Biochemist: The target is a lipoprotein from Betaproteobacteria.

Target sequence: MKKPIIAALAIAALAGCASRPPAPTYKQFSSSAEAEYEPYLVDGNSEIVGQAFLAQKGGGTVKAAGRLVTIDPVTEVSRAWWYQAGKVWRYKSTVPPFPKFVSARRSTTADADGRFKFSNIPAGSYYIRTEITWDVPFHGAQGGLVTGIVEVKAGESKQAIVNGAN

Starting minibinder: MGLELYDDGSASYVLRDENGEIKAKPLDISDPENRRYIREVLQLMEGDPALAAKIAAVRAALDEADAQ

Structural biologist: Every structure and binding outcome here is a prediction, with no measured affinity behind it.

Biochemist: What happens with tyrosine in place of the binder's Arg16?

Structural biologist: Arg16, on the second strand, rests against the target's Tyr83, and its backbone hydrogen-bonds to Gln84. The predicted effect is strongly negative. The variant has no reliable docking position. Tyrosine could make the same backbone bond, so I suspect its rigid ring fits this helical surface less well than flexible arginine.

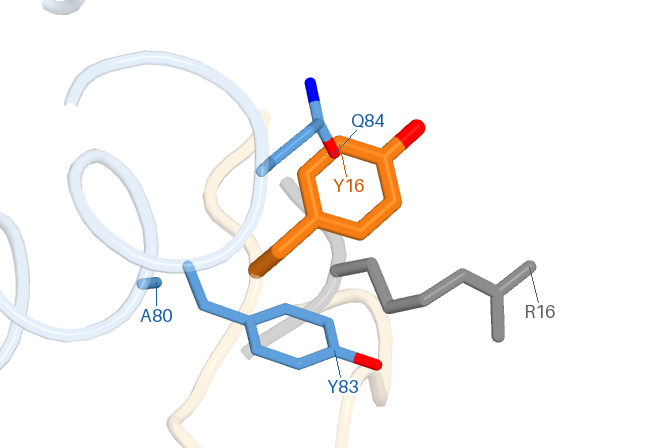
Tyrosine in place of Arg16 near target Tyr83 and Gln84, with the old side chain gray, the new one orange and target residues blue. Only one of the repeated predictions is pictured each time, with dashes for its possible hydrogen bonds; the text follows the consensus of the predictions, so the two can differ.

Biochemist: And tyrosine in place of Leu15, next door?

Structural biologist: Leu15 nestles among the target's Phe29, Ala80 and Trp81. The swap has a large negative predicted effect, leaving the binder's placement uncertain. That hydrophobic patch probably suits leucine's size and cannot accommodate a longer ring with a polar tip.

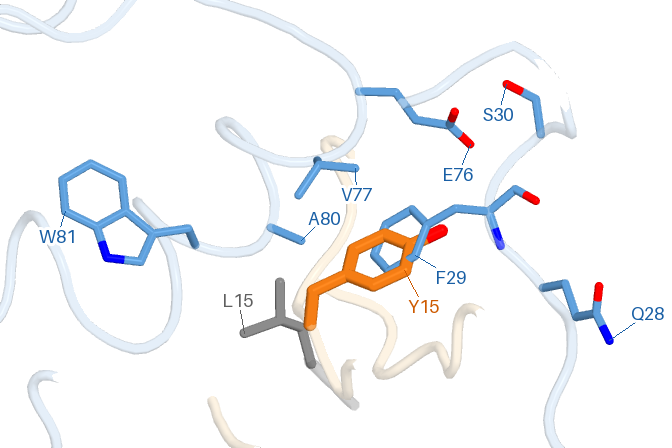
Tyrosine in place of Leu15, with target Phe29, Ala80 and Trp81.

Biochemist: What about aspartate in place of Tyr13, on the same strand?

Structural biologist: Tyr13 lies along the target's Val95, Pro96 and Pro97 and hydrogen-bonds to the Val95 backbone. Here the predicted effect is sharply negative, and no convincing complex emerges. Aromatic rings stack well against prolines, so losing that broad face is a likely cause.

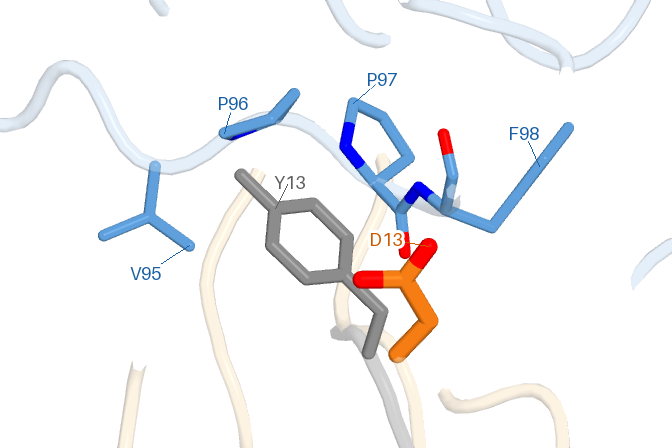
Aspartate in place of Tyr13, beside the target's Val95 to Phe98.

Biochemist: How does methionine in place of Val14 fare?

Structural biologist: Val14 touches the target's Tyr26. The predicted effect is heavily negative, with no dependable binding geometry. Valine's compact, branched shape favors a strand, and the longer methionine may either loosen that strand or crowd Tyr26.

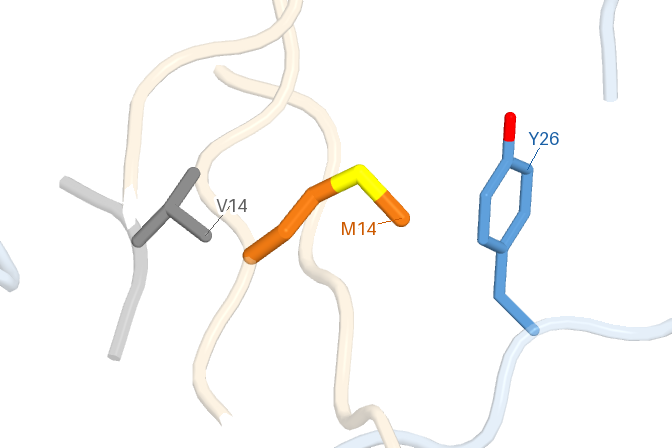
Methionine in place of Val14, with target Tyr26.

Biochemist: What does histidine in place of Ser12 do?

Structural biologist: Ser12, also on the second strand, has no lasting contact with the target. The predicted effect is positive, and this variant becomes the incumbent. His12 only grazes the target's Gln28. Meanwhile the binder's Met1 moves from Gln84 to Trp81, and its Tyr13 gains Phe98 while losing both its contact and its hydrogen bond with Val95. The benefit may come from this resettling against aromatic residues more than from histidine's own contact.

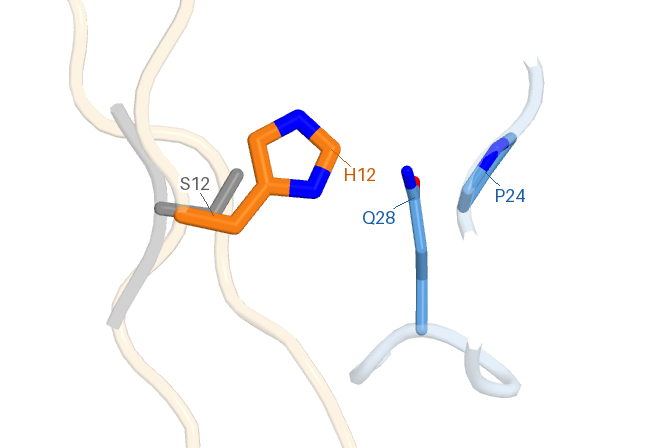
Histidine in place of Ser12, near target Pro24 and Gln28.

Biochemist: With His12 kept, what about tryptophan in place of Glu40?

Structural biologist: Glu40 sits on the first helix without steadily touching the target. The predicted effect is negative by a wide margin, and the docking becomes unreliable. No lost contact explains it, though so bulky a ring might crowd the nearby target loop.

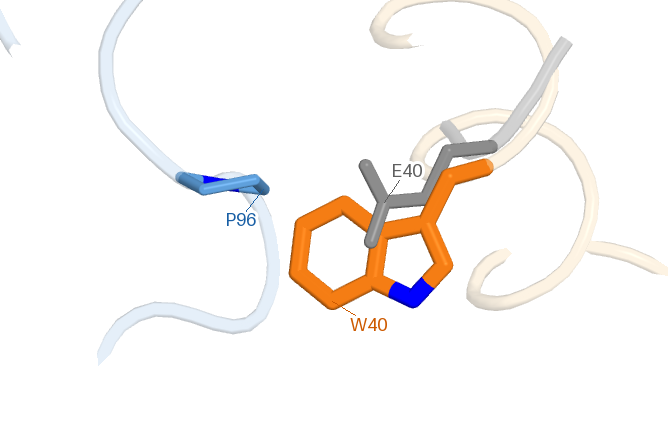
Tryptophan in place of Glu40, near target Pro96.

Biochemist: And threonine in place of Val58?

Structural biologist: Val58 belongs to the second helix, clear of the target. This swap's predicted effect is negative. Thr58 makes no steady contact either, but the binder shifts: its Glu4 loses the target's Tyr26, while its Met1, Glu18 and Ala24 pick up Gln84, Arg79 and Tyr26, respectively. Perhaps the added hydroxyl disturbs the binder's own packing, an indirect cost that the new contacts fail to offset.

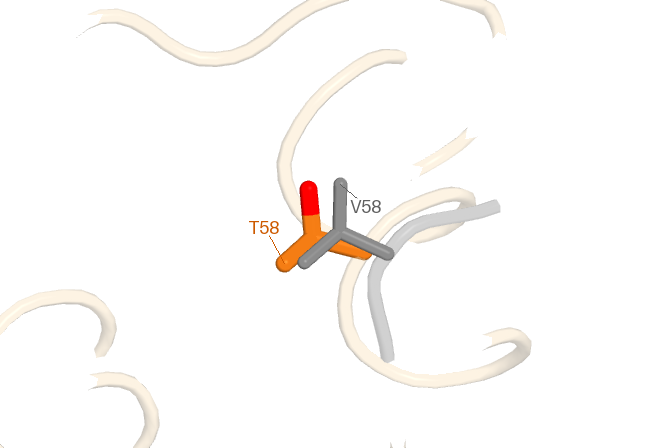
Threonine in place of Val58, with no target residue close enough to show.

Biochemist: What comes of serine in place of Asp17?

Structural biologist: Asp17 ends the second strand, against the target's Ala80. A strongly negative effect is predicted, with no settled arrangement of the two chains. That modest contact hardly explains it. Aspartate often stabilizes turns, so it may help shape the loop that follows.

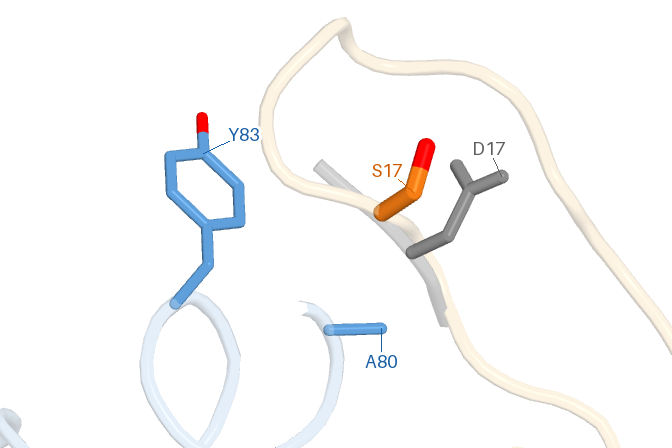
Serine in place of Asp17, with target Ala80 and Tyr83.

Biochemist: How about arginine in place of Gln43?

Structural biologist: Gln43, on the first helix, has no regular partner on the target. The predicted effect is very negative. Arg43 finds no partner either, and the binder sits differently. The contacts leave the loss unexplained.

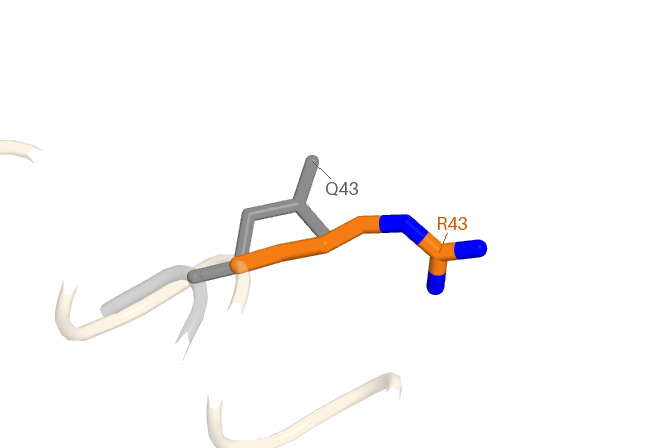
Arginine in place of Gln43, with no target residue within drawing range.

Biochemist: What about phenylalanine in place of Met1?

Structural biologist: In the incumbent, Met1 leans on the target's Trp81 and makes a backbone hydrogen bond to Tyr91. The predicted effect is steeply negative, and the binder's position is left in doubt. Both side chains are hydrophobic, but methionine can presumably bend into a space that a stiff ring cannot enter.

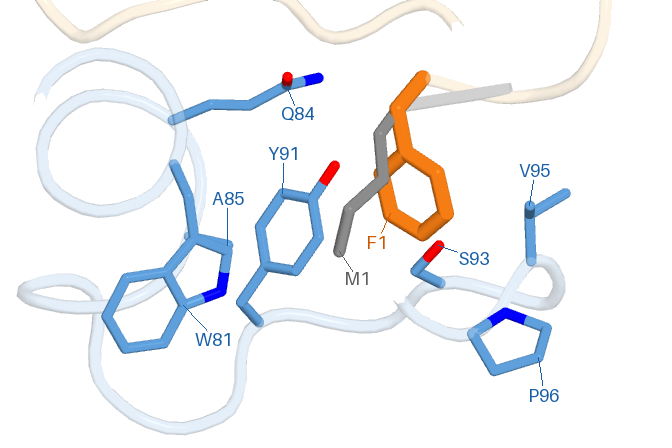
Phenylalanine in place of Met1, with target residues including Trp81, Gln84 and Tyr91.

Biochemist: And arginine in place of Tyr6?

Structural biologist: Tyr6, on the first strand, just brushes the target's Ala23 and Pro24. For this variant the predicted effect is strongly negative, with no trustworthy complex. Such light contacts are a thin explanation, so the ring may also support the binder's own sheet.

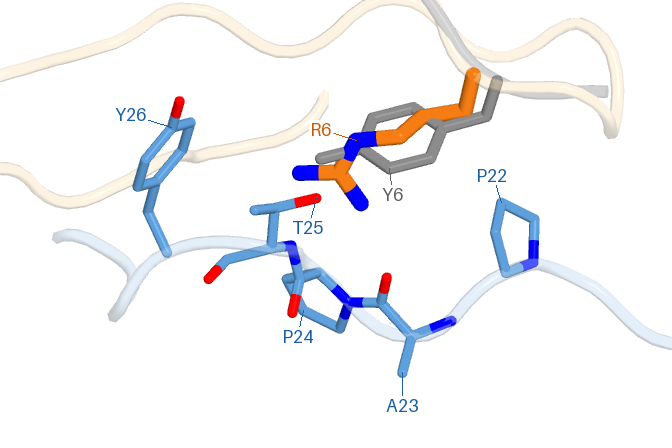
Arginine in place of Tyr6, beside the target's Pro22 to Tyr26.

Biochemist: What does leucine in place of Lys23 do?

Structural biologist: Lys23, on the third strand, lies against the target's Phe29. The swap carries a large negative predicted effect, and no clear binding mode remains. Lysine's slender chain can cover a ring while its charge stays in water, an arrangement that branched leucine may be unable to copy.

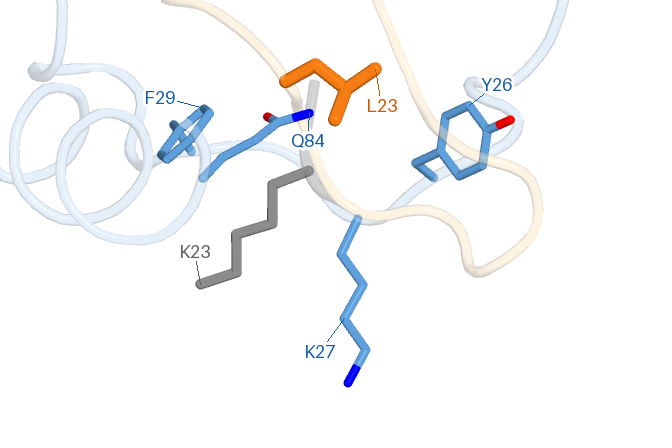
Leucine in place of Lys23, with target Tyr26, Lys27, Phe29 and Gln84.

Biochemist: How does arginine in place of Tyr37 fare?

Structural biologist: From the first helix, Tyr37 covers the target's Pro96, Pro97, Phe98 and Pro99 and hydrogen-bonds to the Pro96 backbone. The predicted effect is severely negative, leaving the docking unresolved. Arginine can donate hydrogen bonds, but probably cannot reproduce tyrosine's combination of a fitted ring and a precisely held donor.

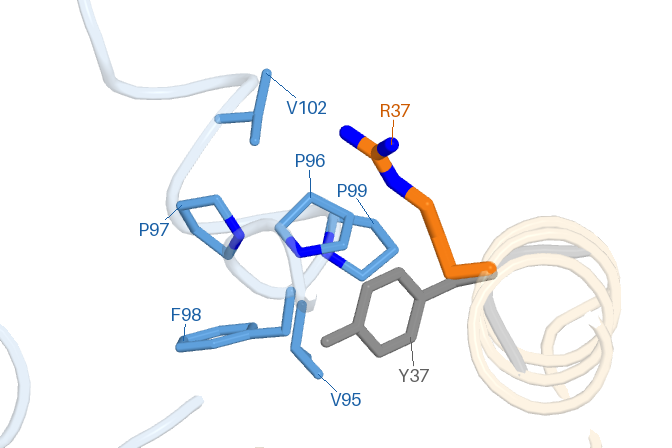
Arginine in place of Tyr37, along the target's Val95 to Pro99.

Biochemist: What about leucine in place of Tyr13?

Structural biologist: In the incumbent, Tyr13 contacts the target's Pro97 and Phe98. As with aspartate, the predicted effect is strongly negative and the placement unreliable. Leucine is uncharged and hydrophobic, which suggests that hydrophobicity alone cannot replace the flat ring.

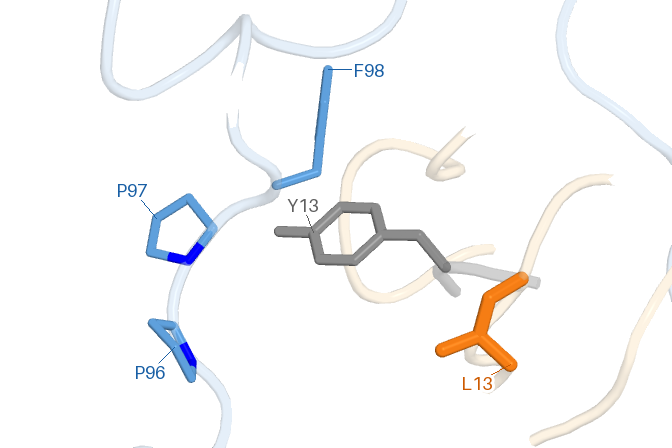
Leucine in place of Tyr13, with target Pro96, Pro97 and Phe98.

Biochemist: And phenylalanine in place of Tyr37?

Structural biologist: Tyr37 still spans the target's Pro96 to Pro99, bonded to the Pro96 backbone. Removing just its hydroxyl has a large negative predicted effect. No credible complex forms even though the ring remains, which points to that hydrogen bond as an important anchor.

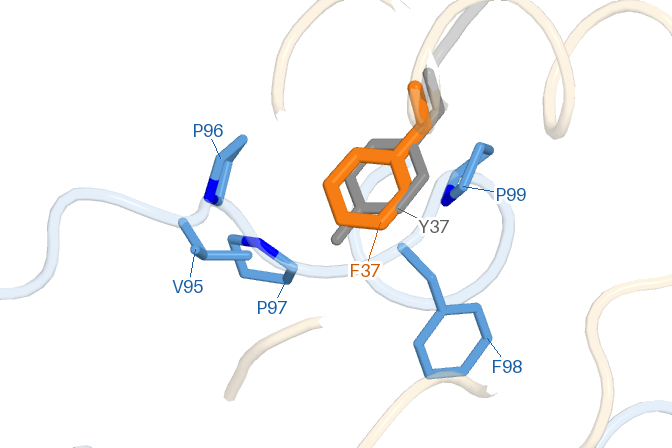
Phenylalanine in place of Tyr37, beside the target's Val95 to Pro99.

Biochemist: What happens with valine in place of Tyr13?

Structural biologist: This replaces the ring that meets the target's Pro97 and Phe98. The predicted effect is deeply negative, with the binder's location uncertain. Valine suits a strand well, but is probably too short to cover that loop.

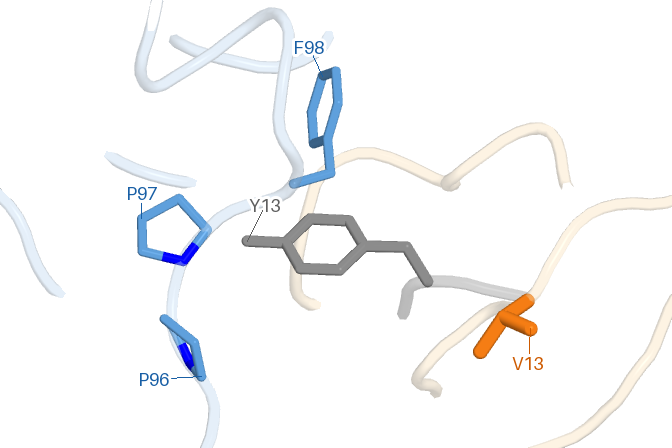
Valine in place of Tyr13, near target Pro96, Pro97 and Phe98.

Biochemist: How about leucine in place of Lys25?

Structural biologist: Lys25, on the third strand, forms a salt bridge with the target's Glu34 and touches Phe98. The predicted effect is strongly positive, making this the new incumbent. Leu25 settles among the target's Phe29, Ala33, Glu34, Val77 and Phe98. Elsewhere, the binder's Met1 gains packing against Tyr91, its Leu27 reaches Phe98, and its Asp31 forms a salt bridge with Lys100. The site is largely nonpolar, so filling it with leucine likely outweighs the lost charge pair.

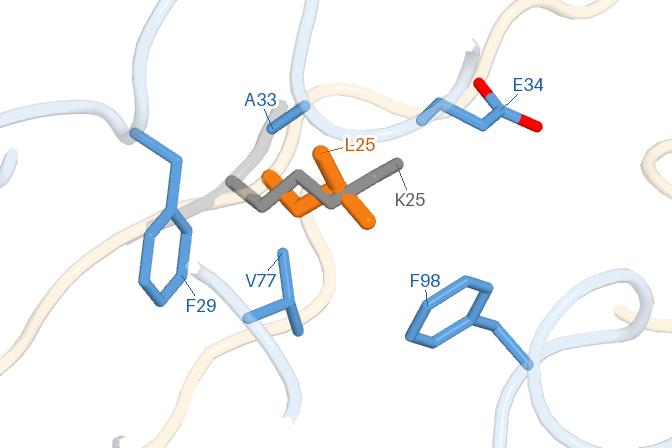
Leucine in place of Lys25, among target Phe29, Ala33, Glu34, Val77 and Phe98.

Biochemist: With His12 and Leu25 kept, what about alanine in place of Val41?

Structural biologist: Val41, on the first helix, meets the target's Val95. The predicted effect is about neutral, so the incumbent stays. Ala41 has no steady target contact, while the binder's Asn34 gains one with Pro99. Either the valine contact contributes little or the new one compensates.

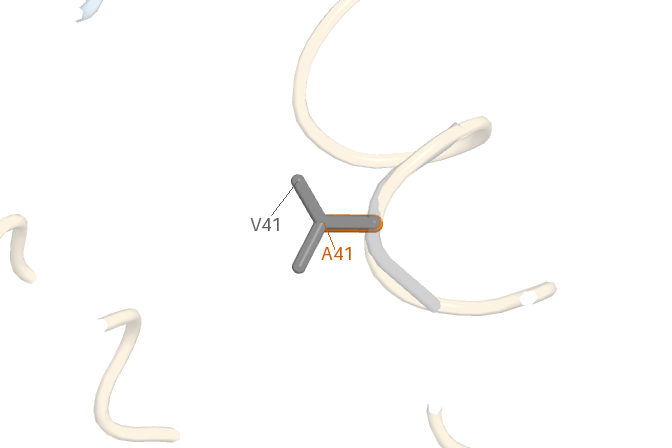
Alanine in place of Val41, with no target residue near enough to appear.

Biochemist: And alanine in place of Tyr13?

Structural biologist: Tyr13 continues to rest on the target's Pro97 and Phe98. Cutting it back to a methyl has a strongly negative predicted effect, with no well-defined complex. Even with Leu25 present, the binder seems to need this ring.

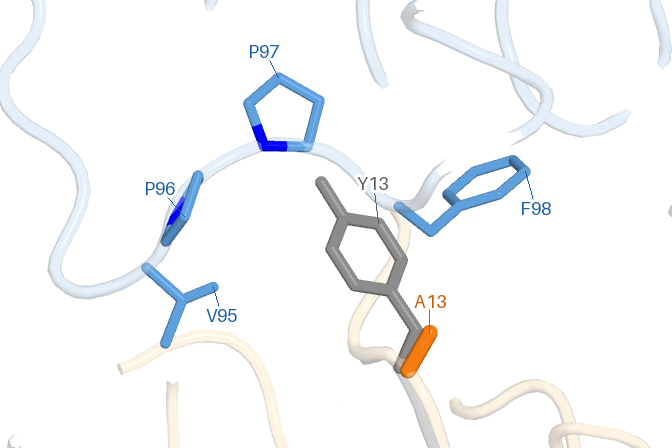
Alanine in place of Tyr13, beside the target's Val95 to Phe98.

Biochemist: Which design is best overall?

Structural biologist: The one with histidine in place of Ser12 and leucine in place of Lys25. It is predicted to bind far better than the starting design, with a confidently modelled interface.

Final sequence: MGLELYDDGSAHYVLRDENGEIKALPLDISDPENRRYIREVLQLMEGDPALAAKIAAVRAALDEADAQ

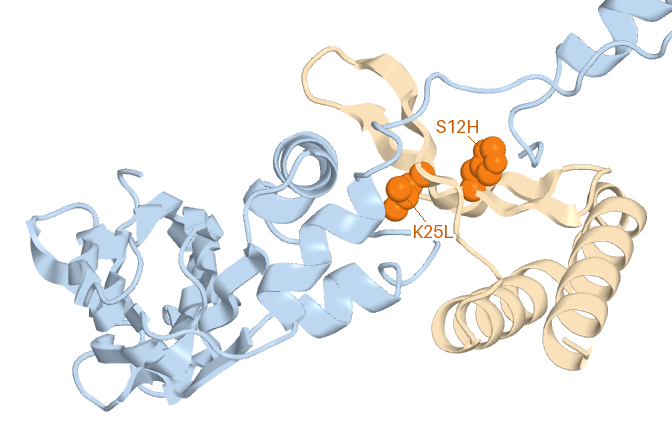
The final complex, with the target pale blue, the binder pale orange and the side chains that differ from the start as orange spheres.

Biochemist: So what does this target want from a binder?

Structural biologist: The predictions favor a strand laid along the target's Lys27 to Phe29, held by backbone hydrogen bonds from the binder's Ala24, with well-fitted side chains around it. They favor leucine at binder position 25, between the target's Phe29, Val77 and Phe98, and at 15, against Phe29 and Ala80. The target's Pro96 to Pro99 loop is best served by two tyrosines: Tyr13, apparently for its ring, and Tyr37, whose hydroxyl also matters.

Elsewhere on the binder, the models prefer histidine at 12, compact valine at 14, aspartate at 17, and flexible chains at Met1, Arg16 and Lys23. Position 41 accepts valine or alanine.

They argue against putting rigid rings at 1, 15, 16 or 40, shrinking Tyr13, or treating every lysine alike, since leucine helps at 25 and hurts at 23. They also caution against assuming that residues with little or no target contact are free to change, as the swaps at 6, 43 and 58 all lower predicted binding.